# Side-chain replacements in an antibody against ferredoxin

The starting design is an antibody Fv modelled against a Geobacteraceae ferredoxin.

Target sequence: MTKAPLVDKDVCISCGLCVDNIPDVFRFDDDNKAECFDPNGAAEDVIQSDAIDACPVSCISWSTDPDYLKSFA

Starting design: VH: QVQLVQSGAEVKKPGASVKVSCKASGYTIIHDSTHWVRQAPGQGLEWMGRIGDFDGDTKYAPRLQDRVTMTRDTSTSTVYMELSSLRSEDTAVYYCARSISSNPTEPSVWGQGTTVTVSS VL: DVVMTQSPLSLPVTLGQPASISCKSSQSLQNEYGYNFLNWFQQRPGQSPRRLIYKASNRDSGVPDRFSGSGSGTDFTLKISRVEAEDVGVYYCMQTFEEPKTFGQGTRLEIK

Here is the predicted structure of the unmutated complex.
């Protein structure tokens, strides 16, 4: 894969929107912040529209960081 | 499927240090944290801290922050907890655990426990 | 630190009867979006703990449906609808709202 959604946990307000909308991609972590656990759990356009664009504080973006992408292997 | 396997029991004298390992095997969520929880004989559970599996970020319980260090080796999927300046009240079973507060996209998993005895 | 208080500390129950364990926190565990950051764990004799319930009311995978969690804010309850012999052990609530994560004192469930 060439990109995955990344949550800026310093900005995340723990609203649960992305977790509720796309539970196959996002979950709460141990600090109650959203995080991506499986970038292949939904189509890219679904992630874009229902998580990235929908986030009330815009804390989710696409990352191409190779170390981050390896973490899903 | 996922297992956390801890290093063996330790007997230490007061003032020494102990380093307990926790190796993950099987399927592993690398975006969660590994927590350390201890249980003194006949007592309840005490959270010691956590280390992020991906970023290595640590948070320690304030009571222990001057004496505890958590590290990881991503090449071996192993997390370490080191407790220094040991006292008799540090006698406990030490557990590593994963996914204890996350939504269950994976089952929460606890290591088998490592008994640390501190005696003079 | 958030103090978690369980009652009762000892709970003898007749096999097949219901059991109820209370957990109270010194501050609200509910965020402004209605999530309650309270988990329940079971520790059977001689075993590592096992999560039963997360976010107050959600059963973990593989946990029998006779276990249920409820409550919000500062008051939470774990219920077992029909106690079985395998349910013997100590039950802990844990708040995950803030660090340090803290546990209740535990409730020892025994068959009488």
């Amino acid at each position: 894969m060439t990109k995955a959604p990344l949550v800026d946990k310093d900005v995340c307000i723990s609203c649960g929107l992305c977790v509720d909308n796309i539970p196959d991609v996002f979950r709460f972590d141990d600090d109650n912040k959203a995080e991506c656990f499986d970038p292949n759990g939904a189509a890219e356009d679904v992630i874009q529209s229902d998580a990235i664009d929908a986030c009330p504080v815009s804390c989710i973006s696409w990352s191409t960081d190779p170390d981050y992408l390896k973490s899903f292997a | 499927q996922v297992q956390l396997v801890q290093s063996g029991a330790e007997v230490k004298k007061p003032g020494a240090s102990v380093k307990v390992s926790c190796k993950a095997s099987g399927y592993t969520i690398i975006h969660d944290s590994t927590h350390w929880v201890r249980q003194a004989p006949g007592q309840g559970l005490e959270w010691m801290g956590r280390i992020g599996d991906f970023d290595g970020d640590t948070k320690y319980a304030p009571r222990l922050q001057d004496r505890v260090t958590m590290t990881r080796d991503t090449s071996t999927s192993t997390v370490y907890m080191e407790l220094s300046s040991l006292r008799s009240e540090d006698t406990a079973v030490y557990y590593c655990a994963r996914s204890i507060s996350s939504n269950p996209t994976e089952p929460s998993v606890w290591g088998q426990g490592t008994t640390v005895t501190v005696s003079s | 630190d958030v103090v978690m208080t369980q009652s009762p500390l000892s709970l003898p129950v007749t096999l097949g009867q219901p059991a109820s364990i209370s957990c109270k926190s010194s501050q609200s565990l509910q965020n402004e979006y209605g999530y309650n950051f309270l988990n329940w764990f079971q520790q059977r004799p001689g075993q590592s703990p096992r999560r039963l319930i997360y976010k107050a009311s959600n059963r973990d995978s593989g946990v029998p449906d006779r276990f249920s969690g409820s409550g919000s804010g500062t008051d939470f309850t774990l219920k077992i609808s029909r106690v079985e012999a395998e349910d013997v052990g100590v039950y802990y609530c844990m708040q995950t709202f803030e660090e340090p994560k803290t546990f209740g004192q535990g409730t020892r469930l025994e068959i009488k």

Numbering runs sequentially along each chain. Every structure here, and every gain, loss or tie in binding, is computed rather than measured.

Heavy-chain I30, H31 and F54 rest against the target helix around S71. Heavy-chain H35 and S101 hydrogen-bond to target D30, while heavy-chain R50 pairs with target D31. Light-chain Y33, Y35 and F37 cover target I13 to G16, F28 and N32. Each step modifies the template, the best design so far.

## Heavy-chain D32H, light-chain T96N and K101R

Will the target be bound less tightly after these replacements? Yes, predicted binding weakens.

Heavy-chain D32H removes a negative charge near target D30, but light-chain T96 and K101 are hydrogen-bond partners of target N32 and D30. The variant cannot be placed reliably, leaving the cause unclear.

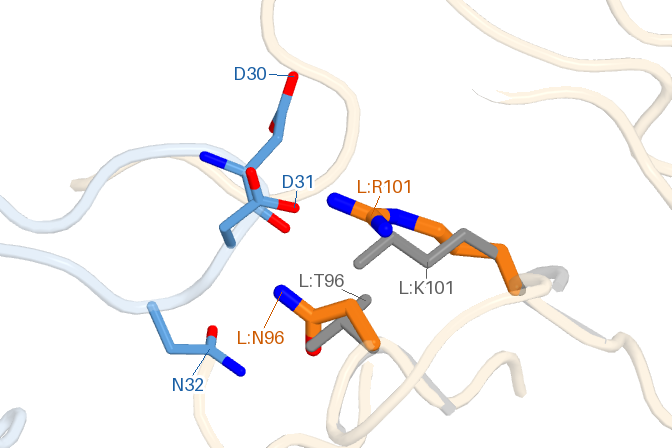
Light-chain T96N and K101R are overlaid on the template's pose near target D30, D31 and N32, with old side chains gray, new ones orange and target residues blue. Only one of the repeated predictions is pictured each time, with dashes for its possible hydrogen bonds; only those that persist from model to model count as bonds in the text.

## Heavy-chain D32P, light-chain Y33T and F37W

How does binding shift, if at all, with this combination? The prediction shifts downward.

No dependable pose emerges. Proline may constrain its loop, and threonine may cover target I13 to C15 less well than tyrosine, but no replacement is isolated.

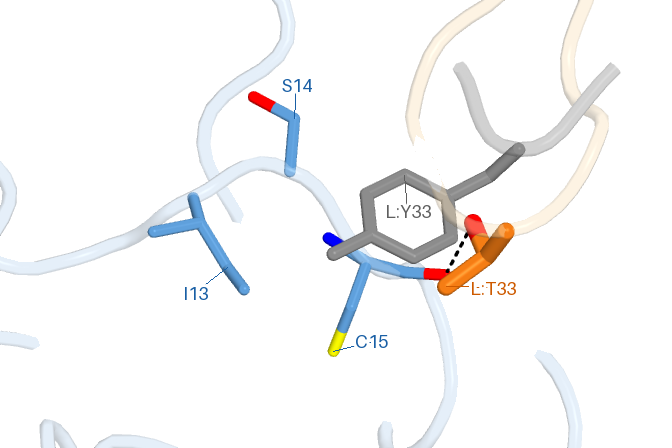
Light-chain Y33T is shown with target I13, S14 and C15.

## Heavy-chain H31R, light-chain F37W

Does this pair at least match the template? Yes, it surpasses it in predicted binding and becomes the template.

Arginine keeps histidine's contacts with target S71 and F72, loses Y68, and adds hydrogen bonds to target R27 and the C36 backbone, despite R27's like charge. Tryptophan touches target F28 as well as N32. Greater reach may help at either position.

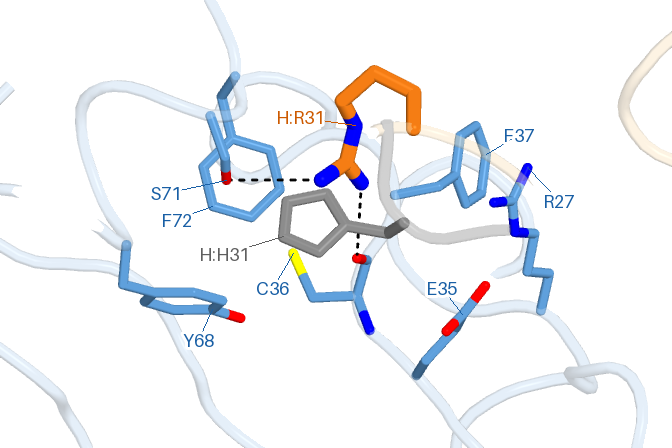
Heavy-chain H31R appears among target R27, C36, S71 and F72.

## Heavy-chain R31N and S33T

Will these replacements loosen binding? Yes, the modelled hold is weaker.

The shorter asparagine retains the bonds to target R27 and C36 but loses the S71 hydrogen bond and F72 packing. Threonine loses serine's bond to target D30. Either change could be responsible.

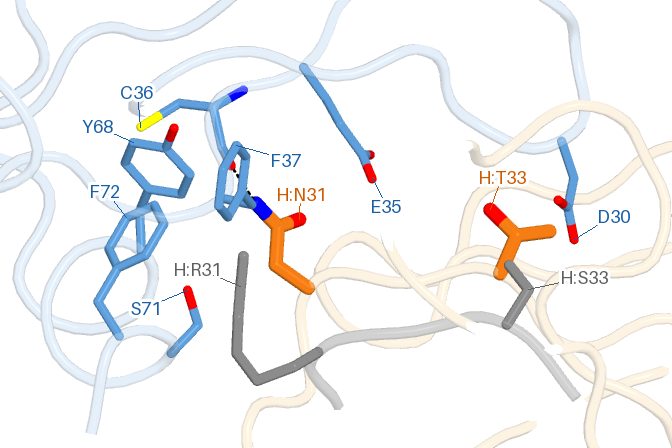
Heavy-chain R31N and S33T are shown with target D30, C36, S71 and F72.

## Light-chain W37Y

Which way, if any, does W37Y move binding? Sharply downward, by prediction.

Tryptophan lies against target F28 and N32, whereas the tyrosine variant has no trustworthy placement. The broad double ring probably suits this patch better than a single ring bearing a hydroxyl.

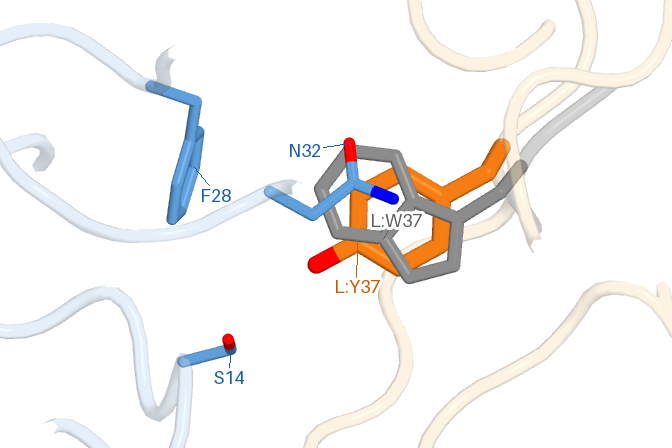
Light-chain W37Y appears with target S14, F28 and N32.

## Heavy-chain S33K, light-chain W37I

Is this variant at least as good as the template? No, it is predicted to fall far short.

It replaces both a serine bonded to target D30 and the ring against target F28 and N32. Its pose is too uncertain to show whether lysine reaches the nearby acids.

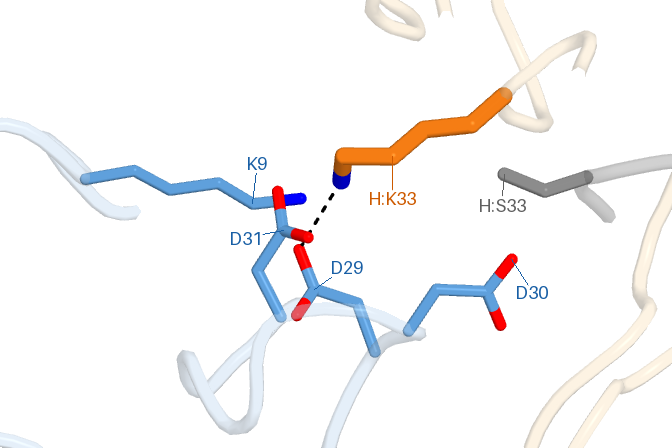
Heavy-chain S33K is drawn with target K9, D29, D30 and D31.

## Heavy-chain T105H

Will the target be held less tightly after T105H? No, about equally tightly in the prediction, and the template stays.

Histidine keeps contact with target F37 and trades threonine's contacts with target R27 for a hydrogen bond to the P23 backbone, apparently an even exchange.

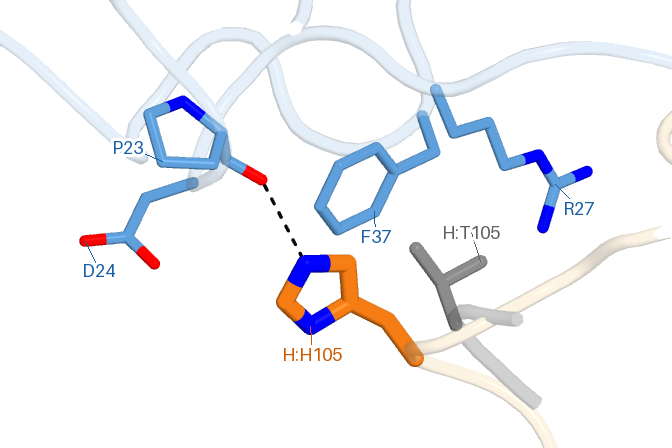
Heavy-chain T105H is shown with target P23, R27 and F37.

## Heavy-chain T105N, light-chain W37L

How does binding respond to this pair? Computed binding drops steeply.

Threonine's contacts with target R27 and F37 are at stake, and leucine lacks tryptophan's flat face for target F28. Without a reliable structure, neither effect can be confirmed.

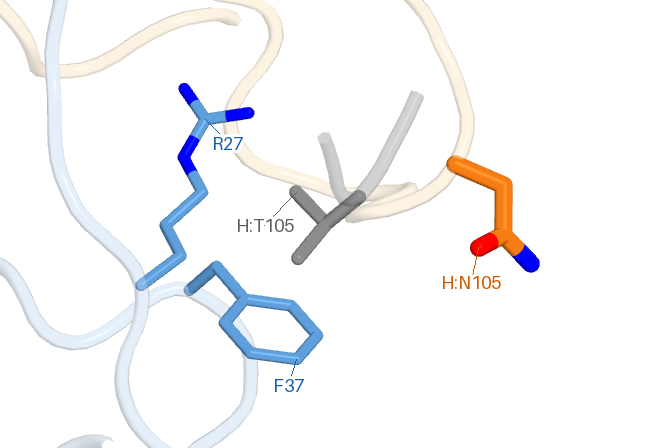
Heavy-chain T105N appears with target R27 and F37.

## Heavy-chain R31H, light-chain W37F and K101R

Does this combination clear the template's bar? No, predicted binding falls far below it.

The variant amounts to the starting design plus light-chain K101R, and it finds no convincing pose. Undoing the earlier gain probably hurts, and arginine may substitute poorly for lysine beside target D30.

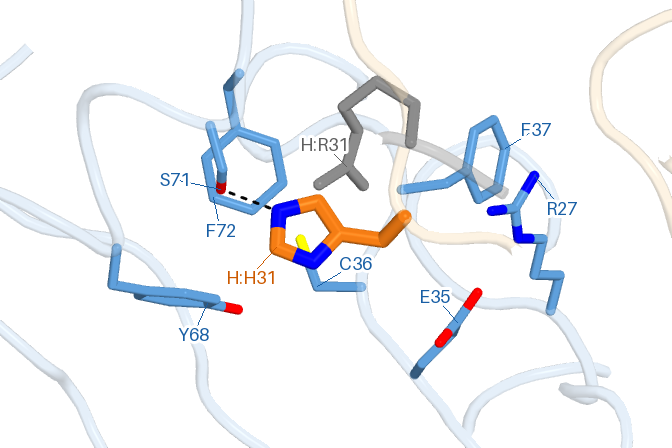
Heavy-chain R31H is drawn with target R27, C36, S71 and F72.

## Heavy-chain D32K, light-chain Y33H

Will binding weaken after these replacements? Yes, it is predicted to weaken greatly.

The aspartate only grazes target R27, but lysine could repel it. Histidine offers less surface than tyrosine to target I13 through C15. Both explanations are tentative because the pose is unresolved.

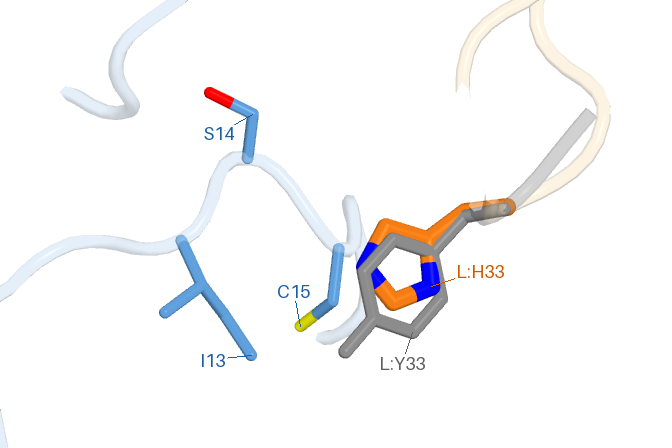
Light-chain Y33H appears with target I13, S14 and C15.

## Heavy-chain T28N, S101G and E106Q

How does binding shift, if at all, with this trio? Predicted binding rises, and all three enter the template.

Glycine bonds to target D30 through its own backbone, perhaps letting the loop fit more closely. Heavy-chain N28 only brushes target S71, and position 106 makes no lasting contact before or after. Light-chain T96 gains a bond to target N32, while light-chain Y33 and K101 lose contacts with target S14 and D30, respectively. Credit belongs to the group.

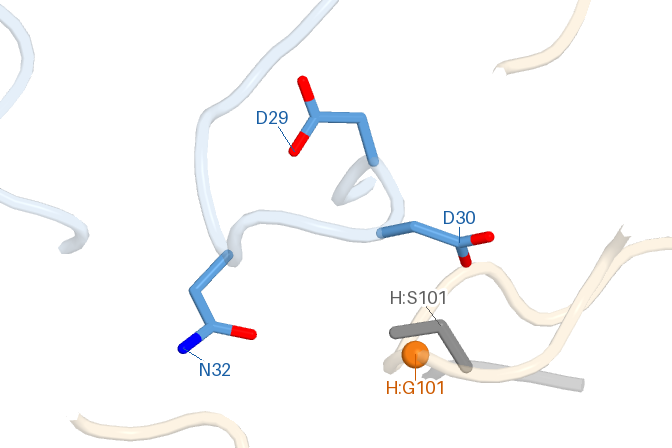
Heavy-chain S101G is shown with target D29, D30 and N32.

## Heavy-chain S33N and G101R, light-chain T96N

Does this variant keep up with the template? No, its predicted binding trails far behind.

Arginine forms a salt bridge with target E35, but approaches positive R27 and forfeits glycine's bond to D30. Heavy-chain N33 makes no stable contact, while light-chain N96 adds a bond to target D30's backbone. The additions apparently cannot offset the disruption.

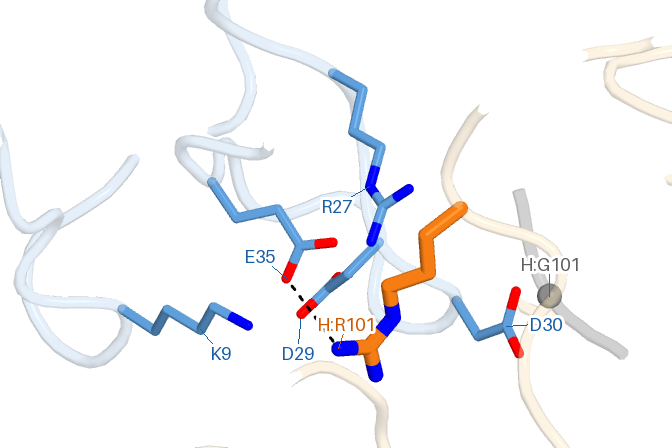
Heavy-chain G101R appears near target R27, D30 and E35, with the old binder overlaid on the new pose.

## Heavy-chain R31H, D53R and P104K

Will these replacements weaken the hold on the target? Yes, the expected loss is large.

They remove the arginine spanning target C36 and S71, an aspartate paired with target K9, and a proline skimming target R27. New positive charges could repel K9 and R27, though no reliable pose supports this.

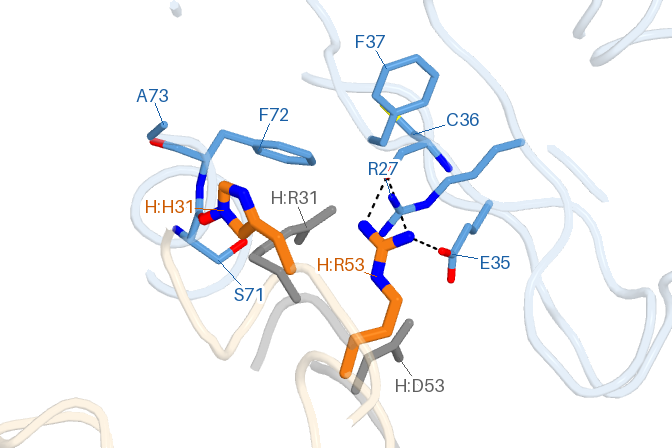
Heavy-chain R31H and D53R are drawn with target R27, E35, C36 and S71.

## Heavy-chain G52K

What does G52K do to binding? It lowers predicted binding sharply.

Glycine has no persistent contact, whereas lysine forms salt bridges with target D29 and D31 but approaches positive K9. Heavy-chain R31 loses its bond to target C36, and heavy-chain D32 its salt bridge with target R27. Added bulk and charge seem to unsettle the neighbours.

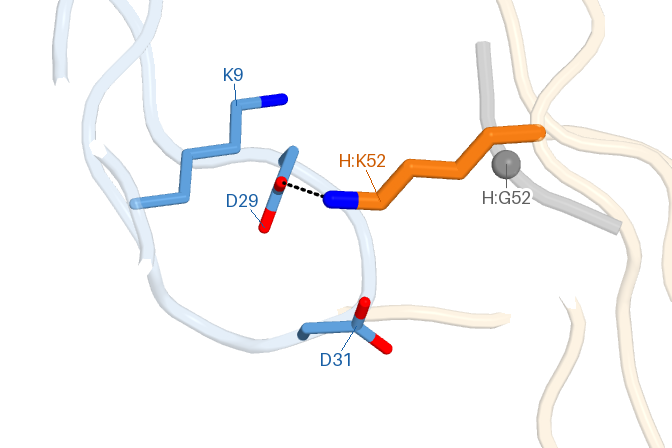
Heavy-chain G52K is shown with target K9, D29 and D31.

## Light-chain K101Y

Does K101Y at least equal the template? No, computed binding is far weaker.

Lysine forms a salt bridge with target D31, which neutral tyrosine cannot reproduce. The variant's placement is uncertain, but lost charge or added bulk is a plausible cause.

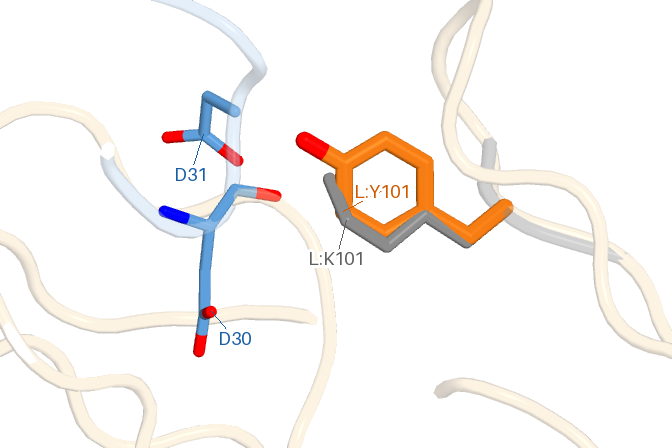
Light-chain K101Y is overlaid on the template's pose near target D30 and D31.

## Heavy-chain I30L

Will the target be bound less tightly after I30L? No, far more tightly by prediction, and leucine is kept.

Both isomers rest against target S71, so that contact does not explain the gain. Heavy-chain N28 and S102 gain hydrogen bonds to target S71 and D30, respectively, and heavy-chain D53 no longer sits close to negative target D29. Leucine's different branching may let the loops settle better.

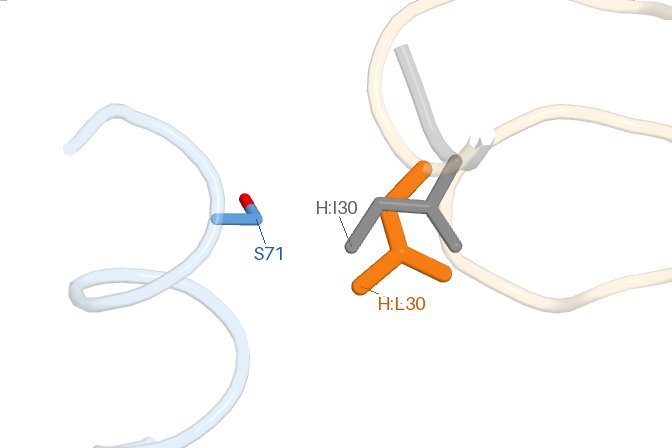
Heavy-chain I30L appears beside target S71.

## What this target wants from a binder

The best design carries heavy-chain T28N, I30L, H31R, S101G and E106Q with light-chain F37W, and is predicted to bind far better than the start.

Final design: VH: QVQLVQSGAEVKKPGASVKVSCKASGYNILRDSTHWVRQAPGQGLEWMGRIGDFDGDTKYAPRLQDRVTMTRDTSTSTVYMELSSLRSEDTAVYYCARSIGSNPTQPSVWGQGTTVTVSS VL: DVVMTQSPLSLPVTLGQPASISCKSSQSLQNEYGYNWLNWFQQRPGQSPRRLIYKASNRDSGVPDRFSGSGSGTDFTLKISRVEAEDVGVYYCMQTFEEPKTFGQGTRLEIK

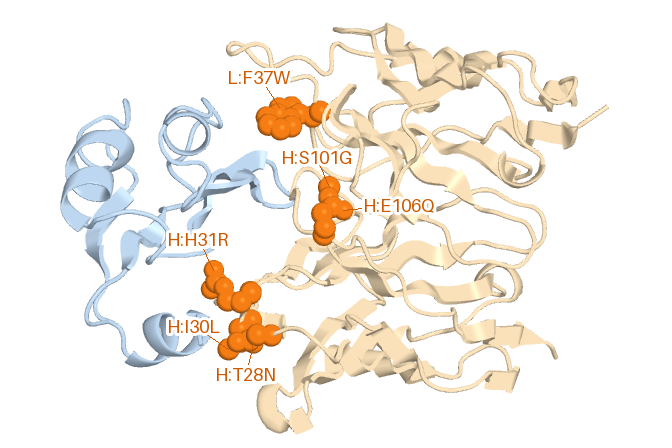
The final complex shows the target in pale blue, the binder in pale orange and side chains changed from the start as orange spheres.

The predictions favor leucine at heavy-chain 30 against target S71, tryptophan at light-chain 37 against target F28 and N32, and lysine at light-chain 101 beside target D31. Single replacements support each choice. Combined replacements suggest a long arginine at heavy-chain 31, tyrosine at light-chain 33, and glycine at heavy-chain 101, where the backbone of residues 99 to 103 hydrogen-bonds to target D30. Heavy-chain 105 accepts threonine or histidine.

The predictions discourage shrinking the light-chain aromatics or adding positive charge simply because the target is acidic. Target K9 and R27 lie among those acids, and a new salt bridge may cost more in disturbed contacts than it returns.